A phenylalanine on a strand, between a short loop and a partly hydrophobic helix, marked this site on the DUF1659 domain-containing protein from Desulfosporosinus acididurans.

The target: MPVVASAKDSVMVVTYQIGLTEQGSPKLSQRSFPNIKSTSSDQDVYDVAAALYSLQDYPLISVRRDNRVDLTP

Our starting minibinder, 91 residues long: SKRRARLKKAAEALKKALEIFHNNVFTPNFDDDADPDDADDADDDDDYSSAATIIAILRPVLGDDFAAAVGKTSSLADLLEPLERFVEEEE

Predicted structure:
């Protein structure tokens, strides 16, 4: 029986630098943005993260998109 | 000015976000009706929706004017018009 994949909302996870540790290493933090439409392009998702973090004083380190899919028979 | 440039960036960021996120609604902080009527349908996980997070990012940029607009709206999309008006008034 073939299963059917049903795309669910994606989550965008942004990593950014909030300072330095006492040892001098970068101190990083993450923030998740759920409820992203599964049909949004990766470019649009990245552009939103970049635009939001251009308003912050924290350097943007990376953007990750977590896609979720339900599989049902 | 730098404030005007930041307001324009904030308005553009909000417009882009509205195109990629399903949930344009944020929960206002209303305690009065919290429990009984909760739909029960639990939103999943909730997340607080990305709207609340986006508002938290925008709030330091905009200050008290934005706090007043948030108190009058119930969705992220409803914030775009006041924000664009703030940009026009600064120019």
């Amino acid at each position: 029986m073939p299963v059917v994949a049903s795309a669910k909302d994606s989550v965008m996870v942004v990593t950014y630098q909030i300072g330095l540790t006492e040892q001098g290493s970068p101190k990083l933090s993450q923030r998740s943005f759920p409820n992203i439409k599964s049909t949004s392009s990766d470019q649009d998702v990245y552009d939103v993260a970049a635009a939001l973090y251009s308003l912050q004083d924290y350097p943007l380190i990376s953007v990750r998109r977590d896609n979720r899919v339900d599989l049902t028979p | 000015s730098k404030r005007r440039a930041r307001l324009k960036k904030a308005a553009e960021a909000l417009k882009k976000a509205l195109e990629i996120f399903h949930n344009n609604v944020f929960t206002p902080n209303f305690d009065d009706d919290a429990d009984p009527d909760d739909a029960d349908d639990a939103d999943d996980d909730d997340d607080y929706s990305s709207a609340a997070t986006i508002i938290a990012i925008l709030r330091p940029v905009l200050g008290d004017d934005f706090a007043a607009a948030v108190g009058k709206t119930s969705s992220l999309a409803d914030l775009l018009e006041p924000l664009e008006r703030f940009v026009e008034e600064e120019e």

All the structures and effects you will hear about came from computational prediction, and real binding may differ.

That phenylalanine was the target's F33. The binder's second helix lay against it, its first helix followed the target's helix from D44 to L55, and its connecting loop met target residues P34 to K37. Each step began from the best design so far, the incumbent.

## Step 1: R6Y + A17S + I57L

In the binder's first helix, R6 hydrogen-bonded to the backbone of target L55 and A17 grazed V48. In the second, I57 rested on F33, L52 and Q56. With all three changed, the variant looked like neither a better nor a worse binder in the prediction. Y6 traded the hydrogen bond for packing, S17 still grazed V48, and L57 added target Y53, while binder I20 and T53 each lost a contact. Gains and losses may have cancelled.

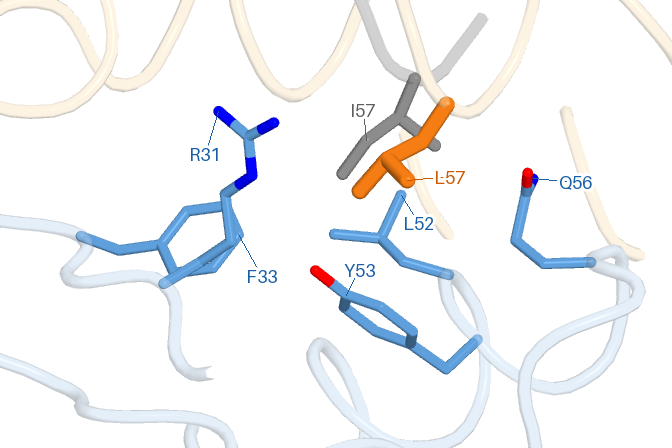
I57L beside R31, F33, L52, Y53 and Q56, with the old side chain gray, the new one orange and target residues blue. The close-ups each come from a single predicted structure, whose polar contacts are dashed; some don't hold up in repeat predictions, and the text doesn't count them.

## Step 2: I57F

Here only I57, lying on the target's F33, L52 and Q56, changed. Phenylalanine left predicted binding where it was. The ring also reached target R31 and Y53, so there was apparently room for bulk but little reward.

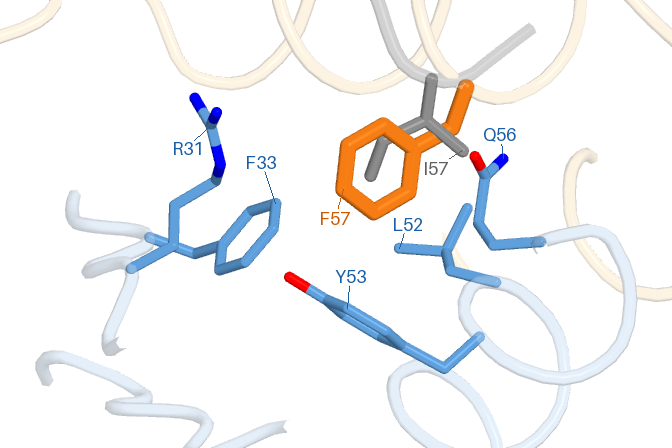
I57F with target R31, F33, L52, Y53 and Q56.

## Step 3: T53V

Binder T53, in the second helix, sat on the target's R31 and F33. When we made it valine, modelled binding stayed put. The similarly shaped side chain kept both contacts, suggesting that the hydroxyl mattered little here.

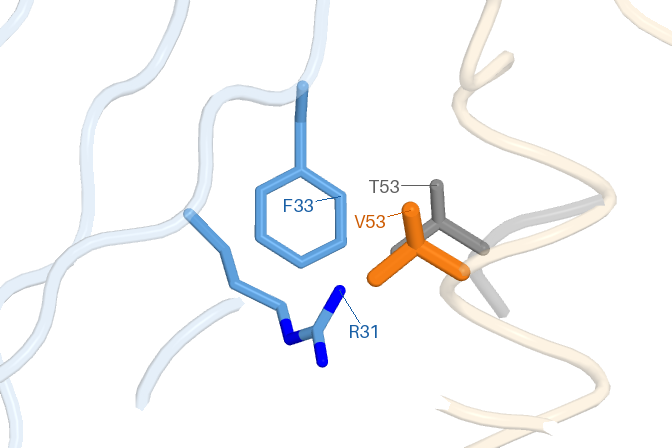
T53V with target R31 and F33.

## Step 4: A10S

A10, in the first helix, packed against target L55. The serine variant looked like a far worse binder computationally, with no reliable placement on the target. Perhaps a hydroxyl was costly to bury against leucine.

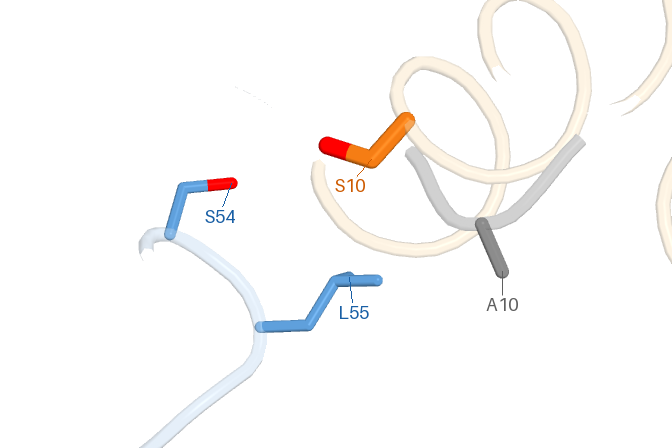
A10S, overlaid on the earlier pose, near target S54 and L55.

## Step 5: D47H

The binder's own D47, in its loop, had no lasting contact with the target. Histidine left computed binding unmoved. It found no steady partner either, which probably explains the indifference.

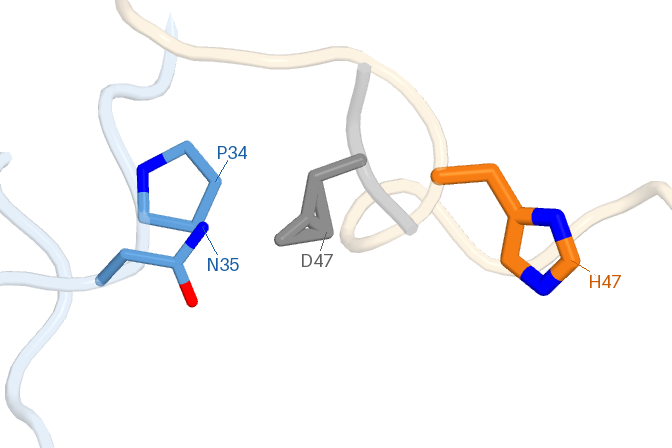
Binder D47H near target P34 and N35.

## Step 6: H22Q

In the loop, H22 hydrogen-bonded to target D9, leaned on D9 and K37, and paired backbones with N35. With glutamine, predicted binding held steady. Q22 preserved all of this and added packing on N35, so the ring seemed dispensable.

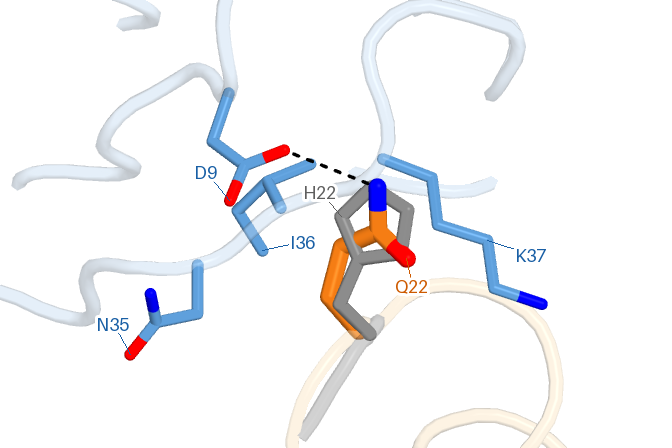
H22Q with target D9, N35, I36 and K37.

## Step 7: F21Y

Next door, binder F21 nestled against the target's F33, P34 and I36. The tyrosine variant looked like a worse binder in the model. Y21 kept F33 and I36 but exchanged P34 for N35, as though the hydroxyl had nudged the ring from its hydrophobic seat.

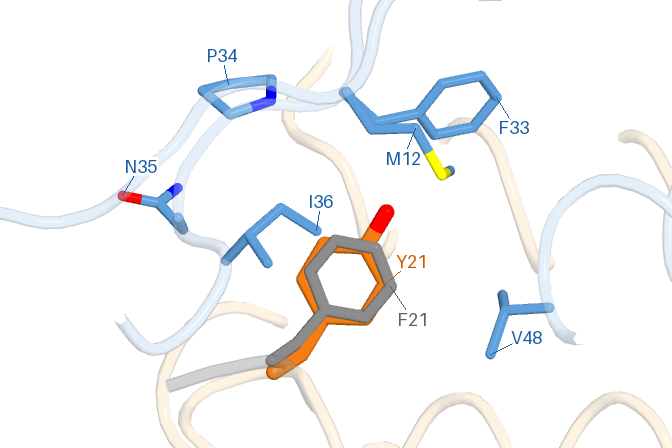
F21Y among target M12, F33, P34, N35, I36 and V48.

## Step 8: E19K

E19, late in the first helix, only brushed target K37 and S40. Lysine shifted predicted binding favorably, and this variant became the incumbent. K19 also came within reach of the target's D44. Contact was light, but a positive charge plausibly suited that acidic neighbor.

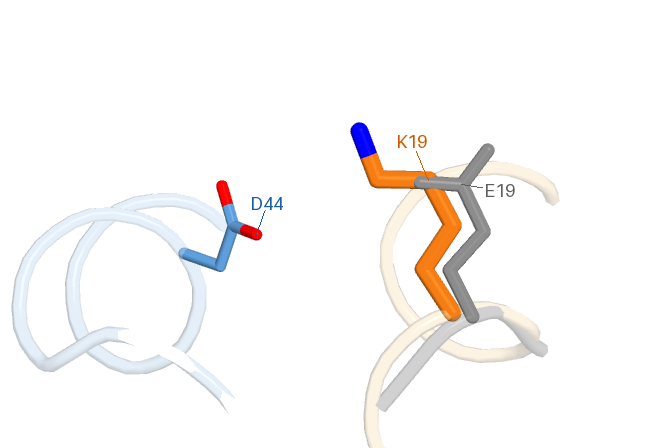
E19K near target D44.

## Step 9: P60R

P60, in the second helix, made no steady contact with the target. With arginine there, computed binding went up, and we kept the change. R60 hydrogen-bonded to target Q56. Binder K9 gained a hydrogen bond to S54 and K16 a salt bridge to target D47, although some hydrophobic packing was lost. The new bonds may have helped, as may removing proline from a helix.

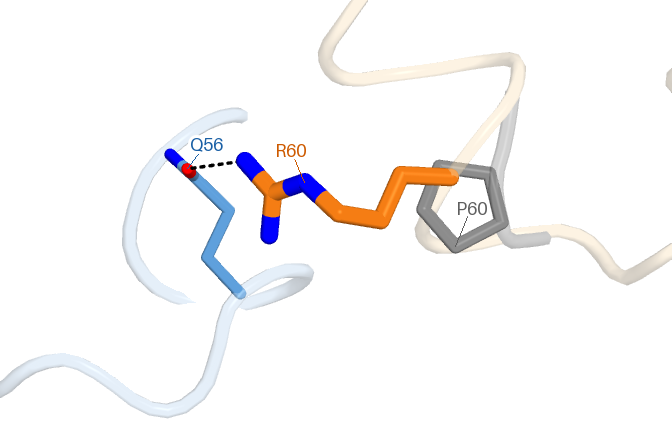
P60R with target Q56.

## Step 10: K19R + I20M + D46L

In the incumbent, K19 formed a salt bridge with target D44, I20 packed on S40, V45 and V48, and the binder's loop residue D46 skimmed P34. The triple variant looked like a better binder in the prediction and took over. R19 kept the bridge, M20 additionally reached M12, I36 and D44, and L46 had no steady partner. Flexible methionine may have filled the hollow better, but no change was tested alone.

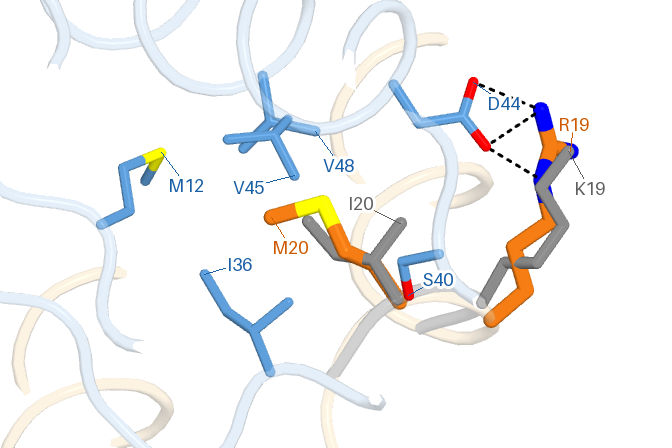
I20M + K19R with target M12, I36, S40, D44, V45 and V48.

## Step 11: R6W

Binder R6 lay on target L55 and hydrogen-bonded to its backbone. Tryptophan shifted modelled binding very unfavorably, leaving no trustworthy pose. Tyrosine had been tolerated in step 1, alongside other changes, so the lost bond alone seemed an insufficient explanation. The larger ring may not have fitted.

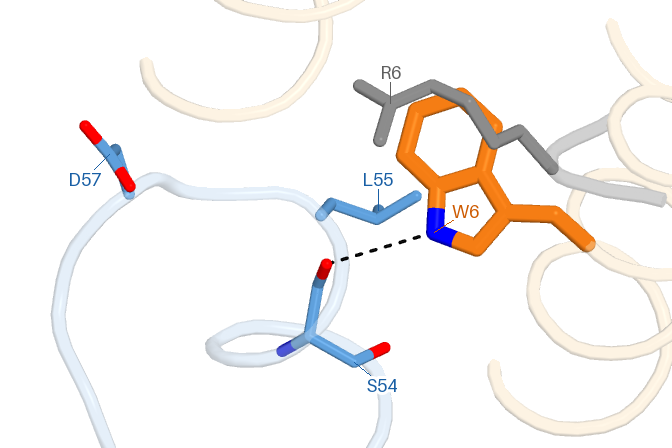
R6W near target S54, L55 and D57.

## Step 12: H22S

We returned to H22 and its contacts with target D9, N35 and K37. With serine, predicted binding rose, giving a new incumbent. S22 gave up the packing, kept the hydrogen bonds and added another to the backbone of N35. Glutamine had not made that extra bond, so a short donor may have been the advantage.

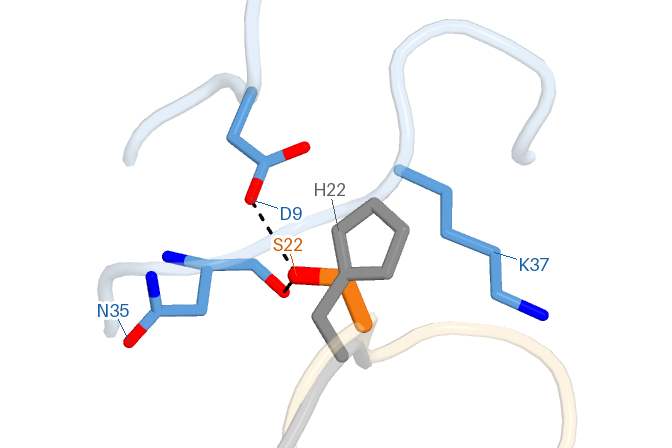
H22S with target D9, N35 and K37.

## Step 13: D47A

Binder D47 still had no regular partner on the target. The alanine variant looked neither better nor worse in the model. A47 merely grazed target S32, again suggesting a peripheral position.

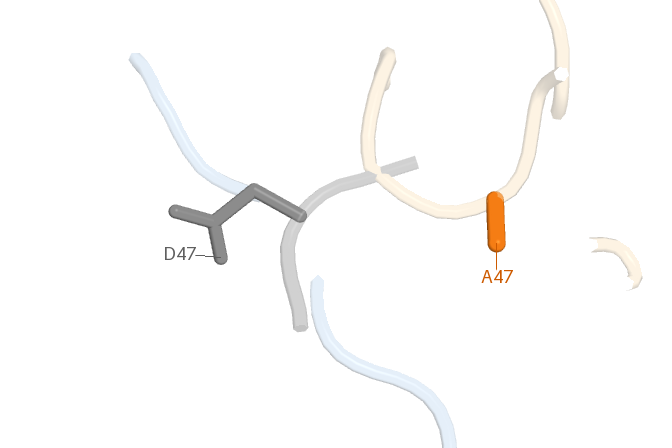
Binder D47A, with the old binder overlaid on the new pose and no target residue close enough to draw.

## Step 14: K9D + S22R + N23Q

Binder K9 packed on target A51 and L55 and hydrogen-bonded to S54, S22 bonded to D9 and N35, and N23 rested on N35. Changing all three shifted predicted binding sharply for the worse, and no dependable pose emerged. Aspartate may have been too short, or arginine too bulky, but we could not separate the effects.

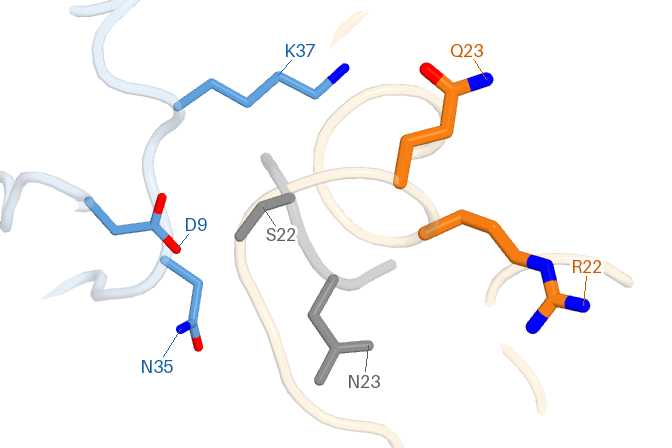
S22R + N23Q, overlaid on the earlier pose, near target D9, N35 and K37.

## Step 15: F21I

F21 still lay against the target's F33, P34 and I36. When it became isoleucine, computed binding went down. I21 only skimmed N35, I36 and K37. Like tyrosine, it lost P34, so the seat seemed to suit phenylalanine's particular shape.

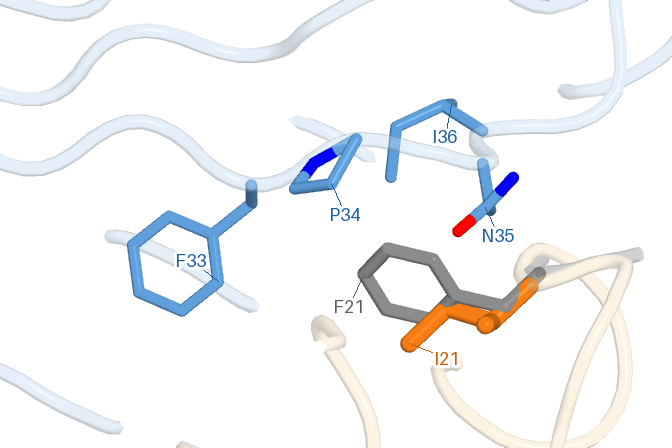
F21I with target F33, P34, N35 and I36.

## Step 16: I54Y

Binder I54, in the second helix, packed on target F33 and L52. The tyrosine variant looked like a much worse binder in the prediction. Y54 kept only L52, and binder K9 lost its hold on A51, S54 and L55. The ring probably crowded the interface and displaced the first helix.

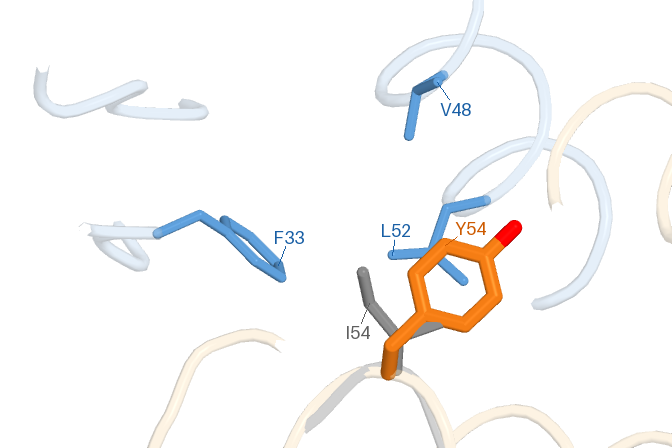
I54Y with target F33, V48 and L52.

## Step 17: K9L + A13K + R60Q

Binder K9 held target A51, S54 and L55, A13 lightly touched V48 and A51, and R60 bonded to Q56. Together, the replacements shifted modelled binding very unfavorably, with no credible pose. Lost hydrogen bonds or crowding by K13 could have been responsible, but neither was isolated.

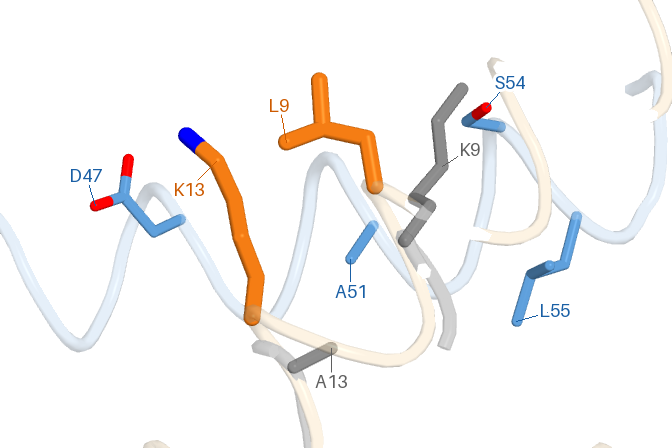
K9L + A13K near target D47, A51, S54 and L55.

## What the target wanted

The best design came from step 12 and carried E19R + I20M + H22S + D46L + P60R. It had a confidently modelled interface and was predicted to bind far better than the start.

Its sequence: SKRRARLKKAAEALKKALRMFSNNVFTPNFDDDADPDDADDADDDLDYSSAATIIAILRRVLGDDFAAAVGKTSSLADLLEPLERFVEEEE

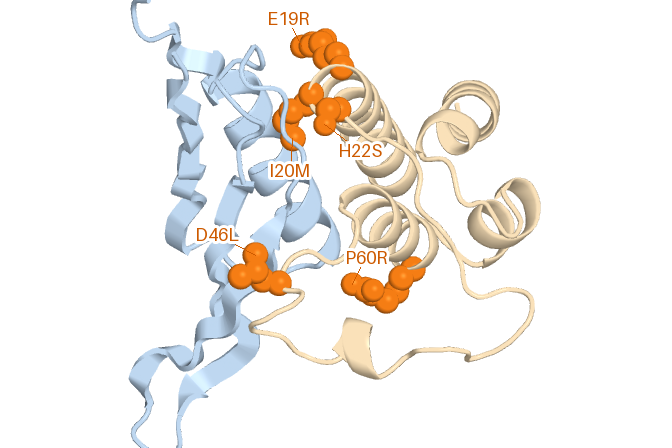
The final complex, target pale blue and binder pale orange, with side chains that differ from the start as orange spheres.

The predictions favored a closely fitted hydrophobic center: phenylalanine at binder position 21 and isoleucine at 54 against target F33, alanine at 10 near L55, and methionine at 20, though never tested alone, over V45 and V48. Around it they favored polar partners: a positive charge at 19 for D44, serine at 22 for D9 and N35, and arginine at 60 for Q56. Binder R6, K9 and K16 supplied further bonds along the target's helix.

Binder positions 47, 53 and 57 tolerated what we tried. The predictions argued against tryptophan at 6, serine at 10, tyrosine or isoleucine at 21, and tyrosine at 54. Both combinations that replaced K9 also fared badly, so it seemed worth keeping, although its own share remained unknown.